Side-chain replacements in a nanobody against a bacterial UPF0033 protein

The target is a bacterial UPF0033 domain-containing protein: MKINIVVDARGFFCPIPVIKTAEAIKNLDSGGIVEVISDDPAIEHDMPAWCKSKGHEIKSMTKEGKVYRYFVQKK

The starting nanobody, numbered sequentially along its chain, is: EVQLVESGGGLVQPGGSLRLSCAASGFTLSTYSMAWFRQAPGKEREGVSGINNYYGETYYADSVKGRFTISSDNAKNTVYLQMNSLRPEDTAVYYCARLFVFIRDGLRPSDVAYWGKGTLVTVSS

Structure prediction before any mutation:
């Protein structure tokens, strides 16, 4: 999986991780991947909801301790 | 609280070398993306070099490639910028930064989450 952009939002609460992802993804070509890193558990709801709303695909998600990593592909 | 404290700035002759340090506290830098920016008098702050510590990937602005090296020492929670073959145009306040967004092909001030206070580097005869 080729990562084009990393958004590291650890230490910030939702909706900031989603806002930063939305800003970053505007500059990707369709099919580009953003890695989104968060330690706010609200991301478990907010990231999937936002991706569904925009038509983006979550390729994978991992959680290690309190840290979530979402790999989001731009529609 | 996140803090970034730069040191190692000073006056150096053209062709000389200097190593900047950025001591990080409030987080463990080994998995974060970090960068150095600089601002010359009357100019906009520009990206110099960046490192994604999680993947071990680096970025260098064209103006410093081959002369500057970014590195991290995880045991000391410190990022370094080794500056060799210094030129008068390298004169600037250098800022350490923790990045919100890491892009392999560039550094923008809008991608910064936290700034250091800066350290002055003067390259002059």
């Amino acid at each position: 999986m080729k990562i084009n952009i990393v958004v590291d939002a650890r230490g910030f609460f939702c909706p900031i991780p989603v806002i930063k992802t939305a800003e970053a993804i505007k500059n990707l070509d369709s099919g580009g991947i953003v890695e989104v890193i968060s330690d706010d558990p609200a991301i478990e709801h907010d990231m999937p909801a936002w991706c569904k709303s925009k038509g983006h695909e979550i390729k994978s998600m991992t959680k290690e301790g309190k840290v979530y990593r979402y790999f989001v592909q731009k529609k | 609280e996140v803090q970034l404290v730069e040191s190692g700035g000073g006056l150096v002759q053209p062709g000389g070398s200097l190593r900047l340090s950025c001591a990080a506290s409030g987080f463990t830098l080994s998995t974060y993306s970090m960068a150095w920016f600089r601002q010359a008098p009357g100019k906009e702050r520009e990206g110099v070099s960046g490192i994604n510590n999680y993947y071990g990937e680096t970025y260098y602005a064209d103006s410093v490639k081959g002369r500057f090296t970014i590195s991290s020492d995880n045991a000391k929670n410190t990022v370094y910028l080794q500056m060799n073959s210094l030129r008068p145009e390298d004169t600037a306040v250098y800022y350490c930064a923790r990045l919100f967004v890491f892009i392999r092909d560039g550094l923008r001030p809008s991608d910064v989450a936290y700034w250091g206070k800066g350290t002055l580097v003067t390259v002059s005869s």

All structures and binding outcomes here are computed predictions, with no experiment behind them.

What does I103S do in the nanobody's CDR3? The variant is predicted to bind far better. Isoleucine rested against target I5, whereas serine only grazes N4 and I5, and binder Y55 gains contact with target I3. The smaller side chain may let the nanobody settle more closely along this edge. This variant becomes the baseline.

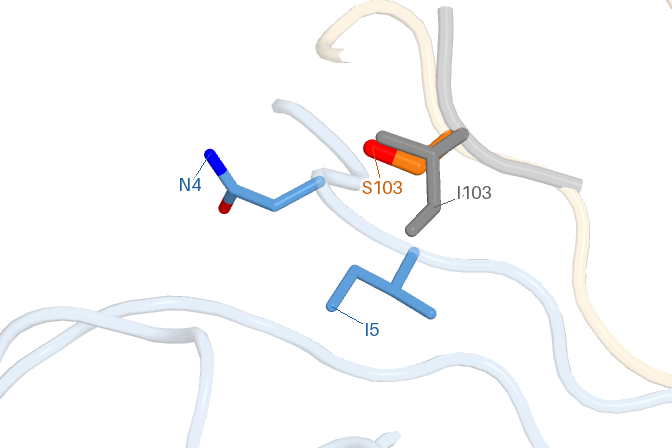
I103S beside target N4 and I5, with the old side chain gray, the new one orange and target residues blue. Only one of the repeated predictions is pictured each time, with dashes for its possible hydrogen bonds; the text counts only contacts that most of the models share.

What follows from Y32F in CDR1 together with Y114F in CDR3? The predicted effect is negative. Each tyrosine loses its hydroxyl, yet binder position 32 still lies against target D8 and R10, and 114 against target F12. These unchanged contacts do not explain the decline, and both tyrosines stay.

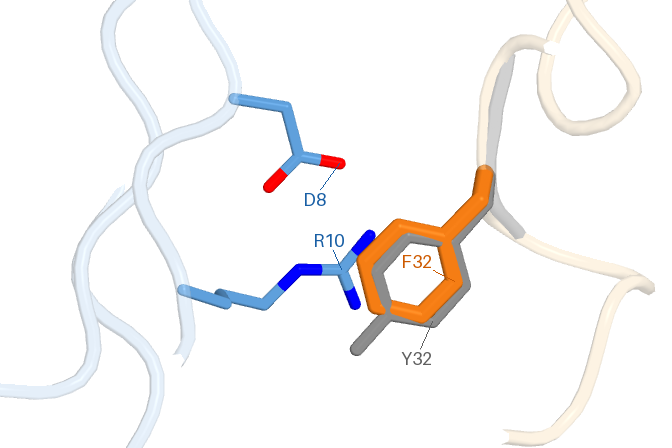
Y32F with target D8 and R10.

How do the CDR3 replacements V101I and L107I fare? Together they are predicted to bind more tightly. Valine only brushed target I5, V6 and V7, while the longer isoleucine reaches A24 on a target helix. Neither residue at binder position 107 keeps a lasting contact. The new hydrophobic contact is the likelier cause, though the pair is not separated. Both join the baseline.

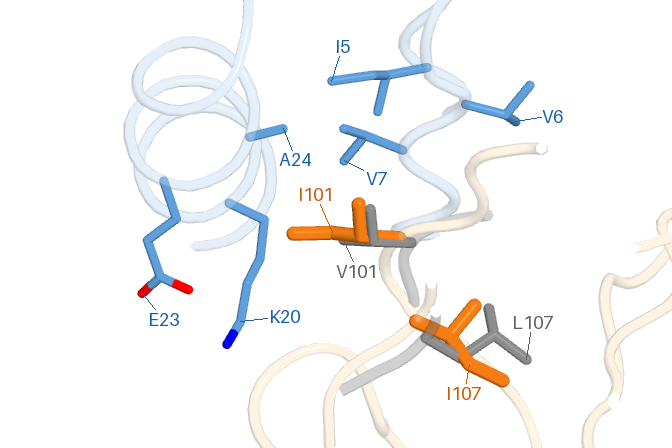
V101I and L107I with target I5, V6, V7, K20, E23 and A24.

What happens with T31D in CDR1? Predicted binding is far weaker. Threonine made both a backbone and a side-chain hydrogen bond to target R10; aspartate keeps only the first, forming no salt bridge despite its charge. Binder A113 gains contact with target F12, but binder Y55 and R104 both lose their hold on target I3. Threonine's hydroxyl seems to help position the whole interface, and it is retained.

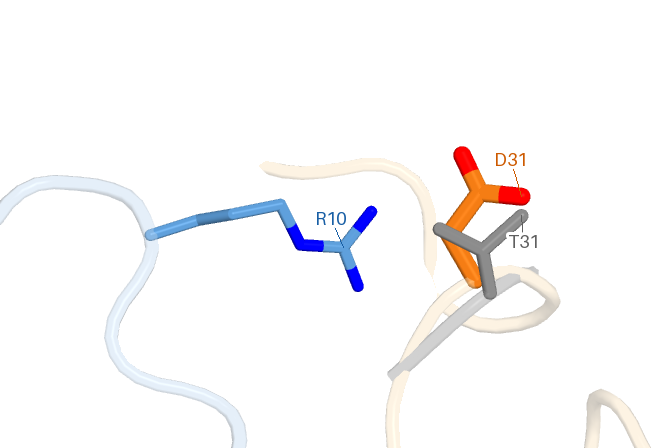
T31D with target R10.

And Y54D, in CDR2? The predicted effect is about neutral. The tyrosine lay against target R69, and the aspartate forms a salt bridge with it. The charge pair perhaps just repays the lost ring contact and the cost of shedding water. The baseline keeps Y54.

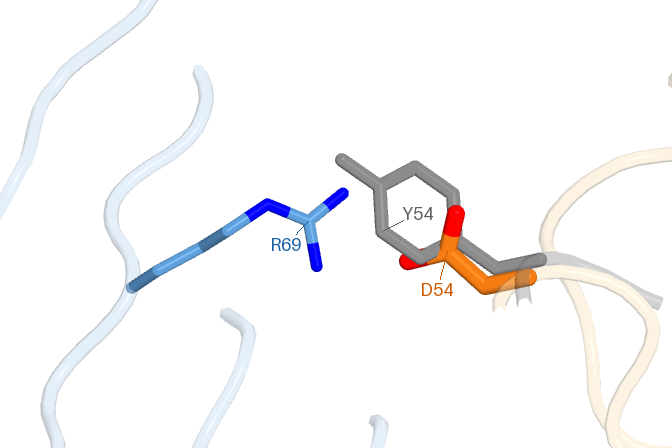
Y54D with target R69.

What comes of pairing I101E with Y114G in CDR3? This variant is predicted to bind far worse and is set aside. It cannot be placed reliably on the target, so its contacts are unknown. Glutamate brings charge where isoleucine met target A24, and glycine removes the ring that met target F12. Either could be responsible.

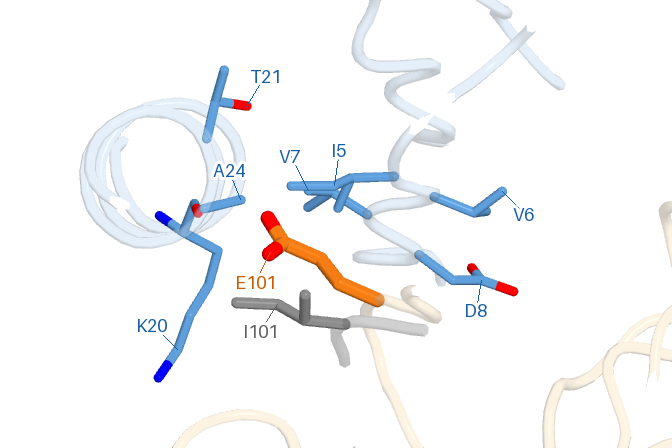
I101E laid onto the earlier design's pose, with target I5, V6, V7, D8, K20, T21 and A24.

How does Y114V behave alone? Its predicted effect is strongly negative. Tyrosine leaned on target F12, whereas valine makes no persistent contact. Hydrophobic character alone appears insufficient: the side chain probably needs a ring's reach and flat face. Y114 remains.

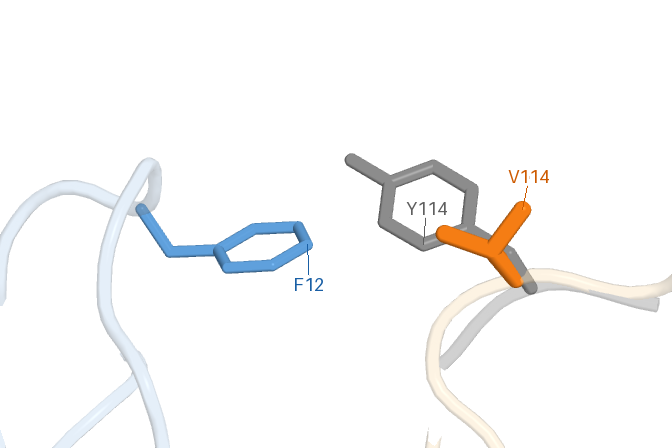
Y114V with target F12.

What about L99I with F100N, also in CDR3? The pair is predicted to bind far more weakly, and no dependable binding arrangement emerges. Binder L99 only skimmed target D8, but F100 made a backbone hydrogen bond with D8 and nestled among target A9, F12, I16 and K20. A small, polar asparagine would fill that largely nonpolar site poorly, although L99I may contribute. Neither is kept.

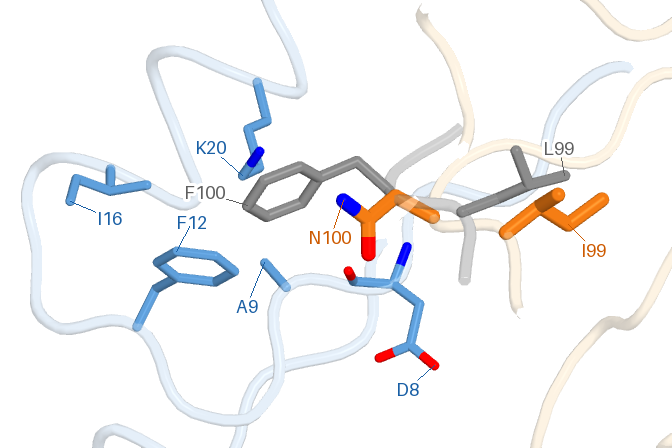
F100N and L99I with target D8, A9, F12, I16 and K20.

Where do Y32Q in CDR1 and R108G in CDR3 lead? Predicted binding is much worse, with the nanobody's placement uncertain. Glutamine removes the ring that rested on target D8 and R10. Binder R108 hardly reached target N27, though glycine could loosen the loop. The lost ring is a plausible but unproven cause, and the baseline stands.

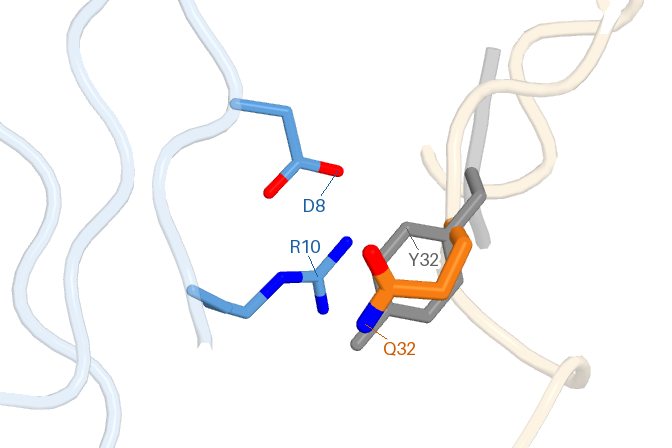
Y32Q with target D8 and R10.

What if CDR3 takes F100Y and F102D? The predicted effect is again strongly negative. Both binder positions keep their backbone hydrogen bonds, to target D8 and V6 respectively. Tyrosine still meets target F12, I16 and K20 but loses A9, while binder A113 gains contact with F12. The added hydroxyl may fit badly, or aspartate may be unwelcome beside the target strand. Intact backbone pairing is apparently not enough, and both phenylalanines stay.

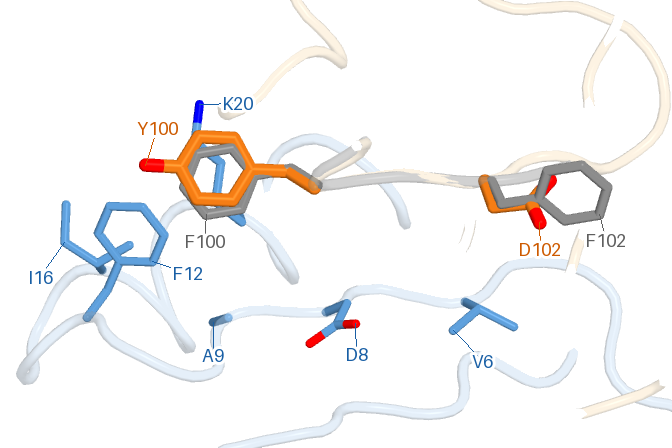
F100Y and F102D with target V6, D8, A9, F12, I16 and K20.

How does Y114F do by itself? It is predicted to bind about as well as the baseline, which stays unchanged. Phenylalanine meets target F12 as tyrosine did, so the ring seems to matter and the hydroxyl little. This points to Y32F as the cause of the earlier Y32F and Y114F decline, although the baseline has changed since.

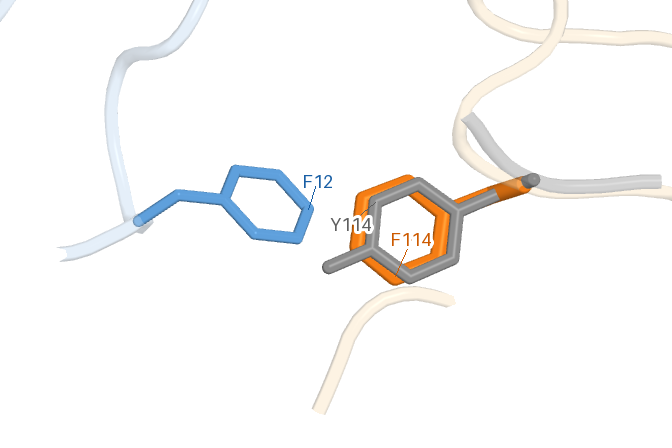
Y114F with target F12.

What results from Y55K in CDR2 plus F100H in CDR3? The variant is predicted to bind much more weakly, yields no trustworthy complex and is dropped. Binder Y55 touched target I3 and E35 and hydrogen-bonded to E35; lysine complements that acid's charge but lacks the ring. Histidine offers a smaller, more polar ring to the site around target F12 and I16. Their effects cannot be separated.

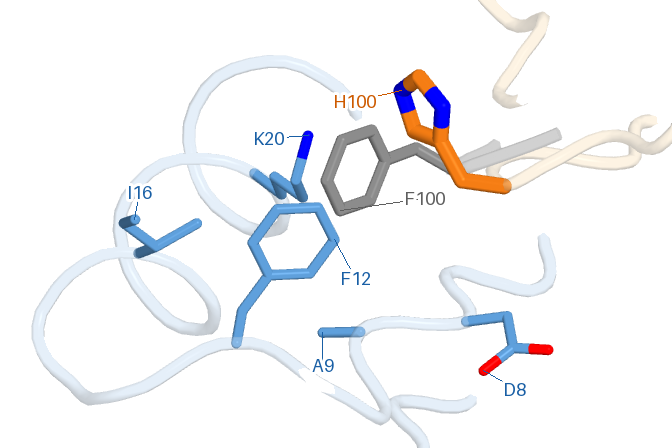
F100H with target D8, A9, F12, I16 and K20.

What do Y32A in CDR1 and F102V in CDR3 bring? Their predicted effect is heavily negative, leaving the binding geometry unresolved. Alanine gives up the ring beside target D8 and R10. Valine could still make binder F102's backbone hydrogen bond to target V6, so any harm there might come through loop shape. Neither is adopted.

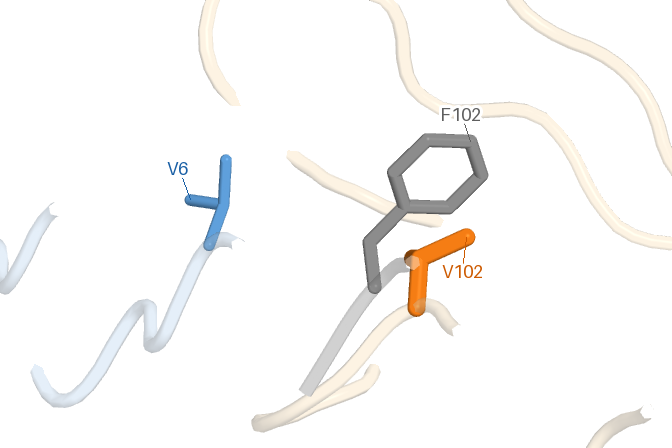
F102V with target V6.

How about Y55R in CDR2 with S103V in CDR3? This pair is predicted to bind far worse, with no convincing fit, and is discarded. Arginine, like lysine, trades the ring beside target I3 and E35 for positive charge. Valine restores branched bulk near target N4 and I5, where isoleucine did worse than serine. Both could contribute.

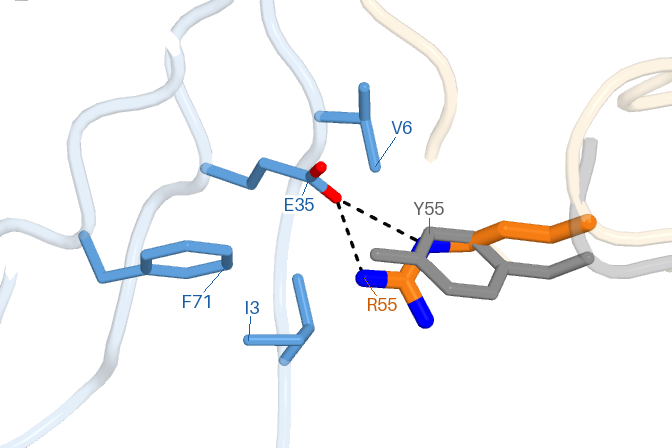
Y55R with target I3, V6, E35 and F71.

What happens when Y32F in CDR1 accompanies I101Q in CDR3? Predicted binding weakens sharply, and the model cannot confidently locate the nanobody. Glutamine puts a polar group where isoleucine touched target A24, echoing the glutamate variant. Losing the hydroxyl beside target D8 and R10 is already suspect, however, so I101Q cannot take sole blame. The baseline holds.

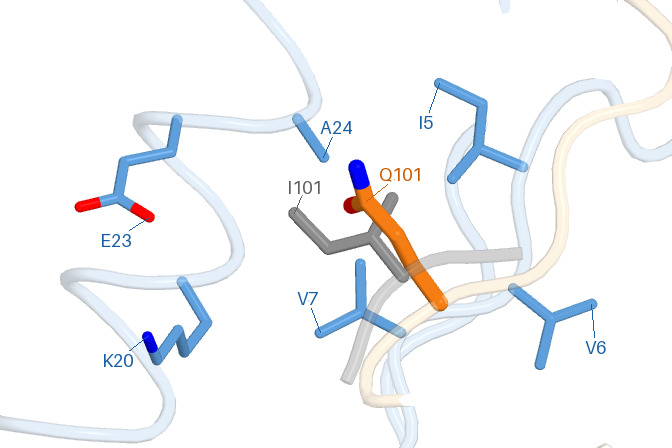
I101Q with target I5, V6, V7, K20, E23 and A24.

And F102V combined with Y114H in CDR3? The variant is predicted to bind far more weakly, again without a reliable placement, and is not kept. Histidine is a more polar partner for target F12, and valine shrinks the residue whose backbone pairs with target V6. Every variant replacing binder F102 fares badly, but each carries a second replacement.

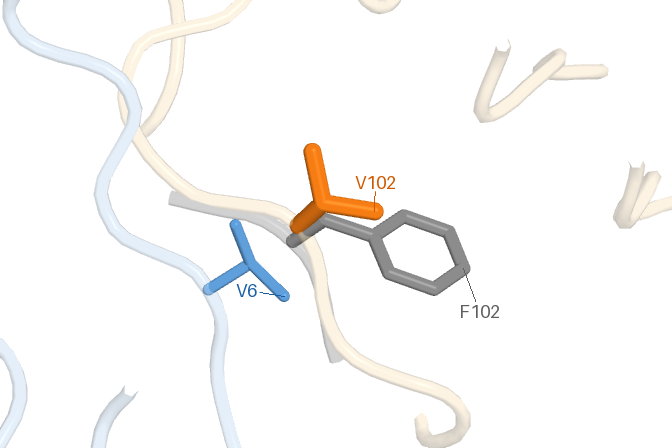
F102V with target V6.

The best design overall carries V101I, I103S and L107I, and is predicted to bind far better than the start, with a confidently modelled interface: EVQLVESGGGLVQPGGSLRLSCAASGFTLSTYSMAWFRQAPGKEREGVSGINNYYGETYYADSVKGRFTISSDNAKNTVYLQMNSLRPEDTAVYYCARLFIFSRDGIRPSDVAYWGKGTLVTVSS

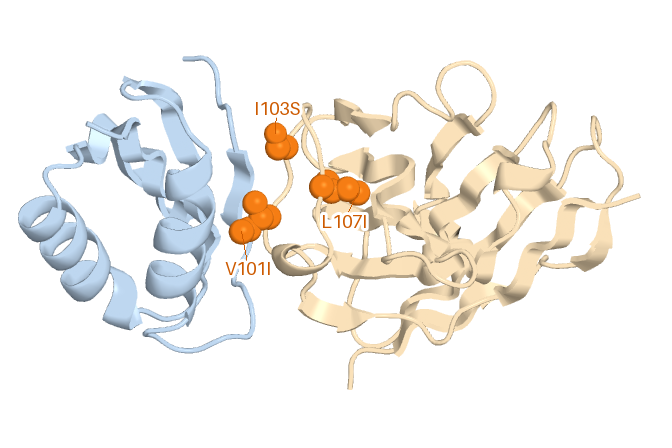
The final complex, with the target pale blue, the binder pale orange and side chains that differ from the start as orange spheres.

For this target, the predictions favor a CDR3 whose backbone pairs with target D8 and V6 through binder positions 100 and 102, and with target I3 through R104. They favor phenylalanine at 100 among target A9, F12, I16 and K20, isoleucine at 101 against target A24, small serine at 103, and tyrosine or phenylalanine at 114 against target F12. Elsewhere they favor binder T31 hydrogen-bonding to target R10, Y32 beside target D8 and R10, and Y55 against target I3 and E35. Position 54 accepts tyrosine or aspartate opposite target R69.

The clearest things to avoid are isoleucine at 103, aspartate at 31 and valine at 114. Polar replacements at 100 and 101, and departures from Y32, Y55 or F102, also look unfavorable, though that evidence comes only from paired replacements.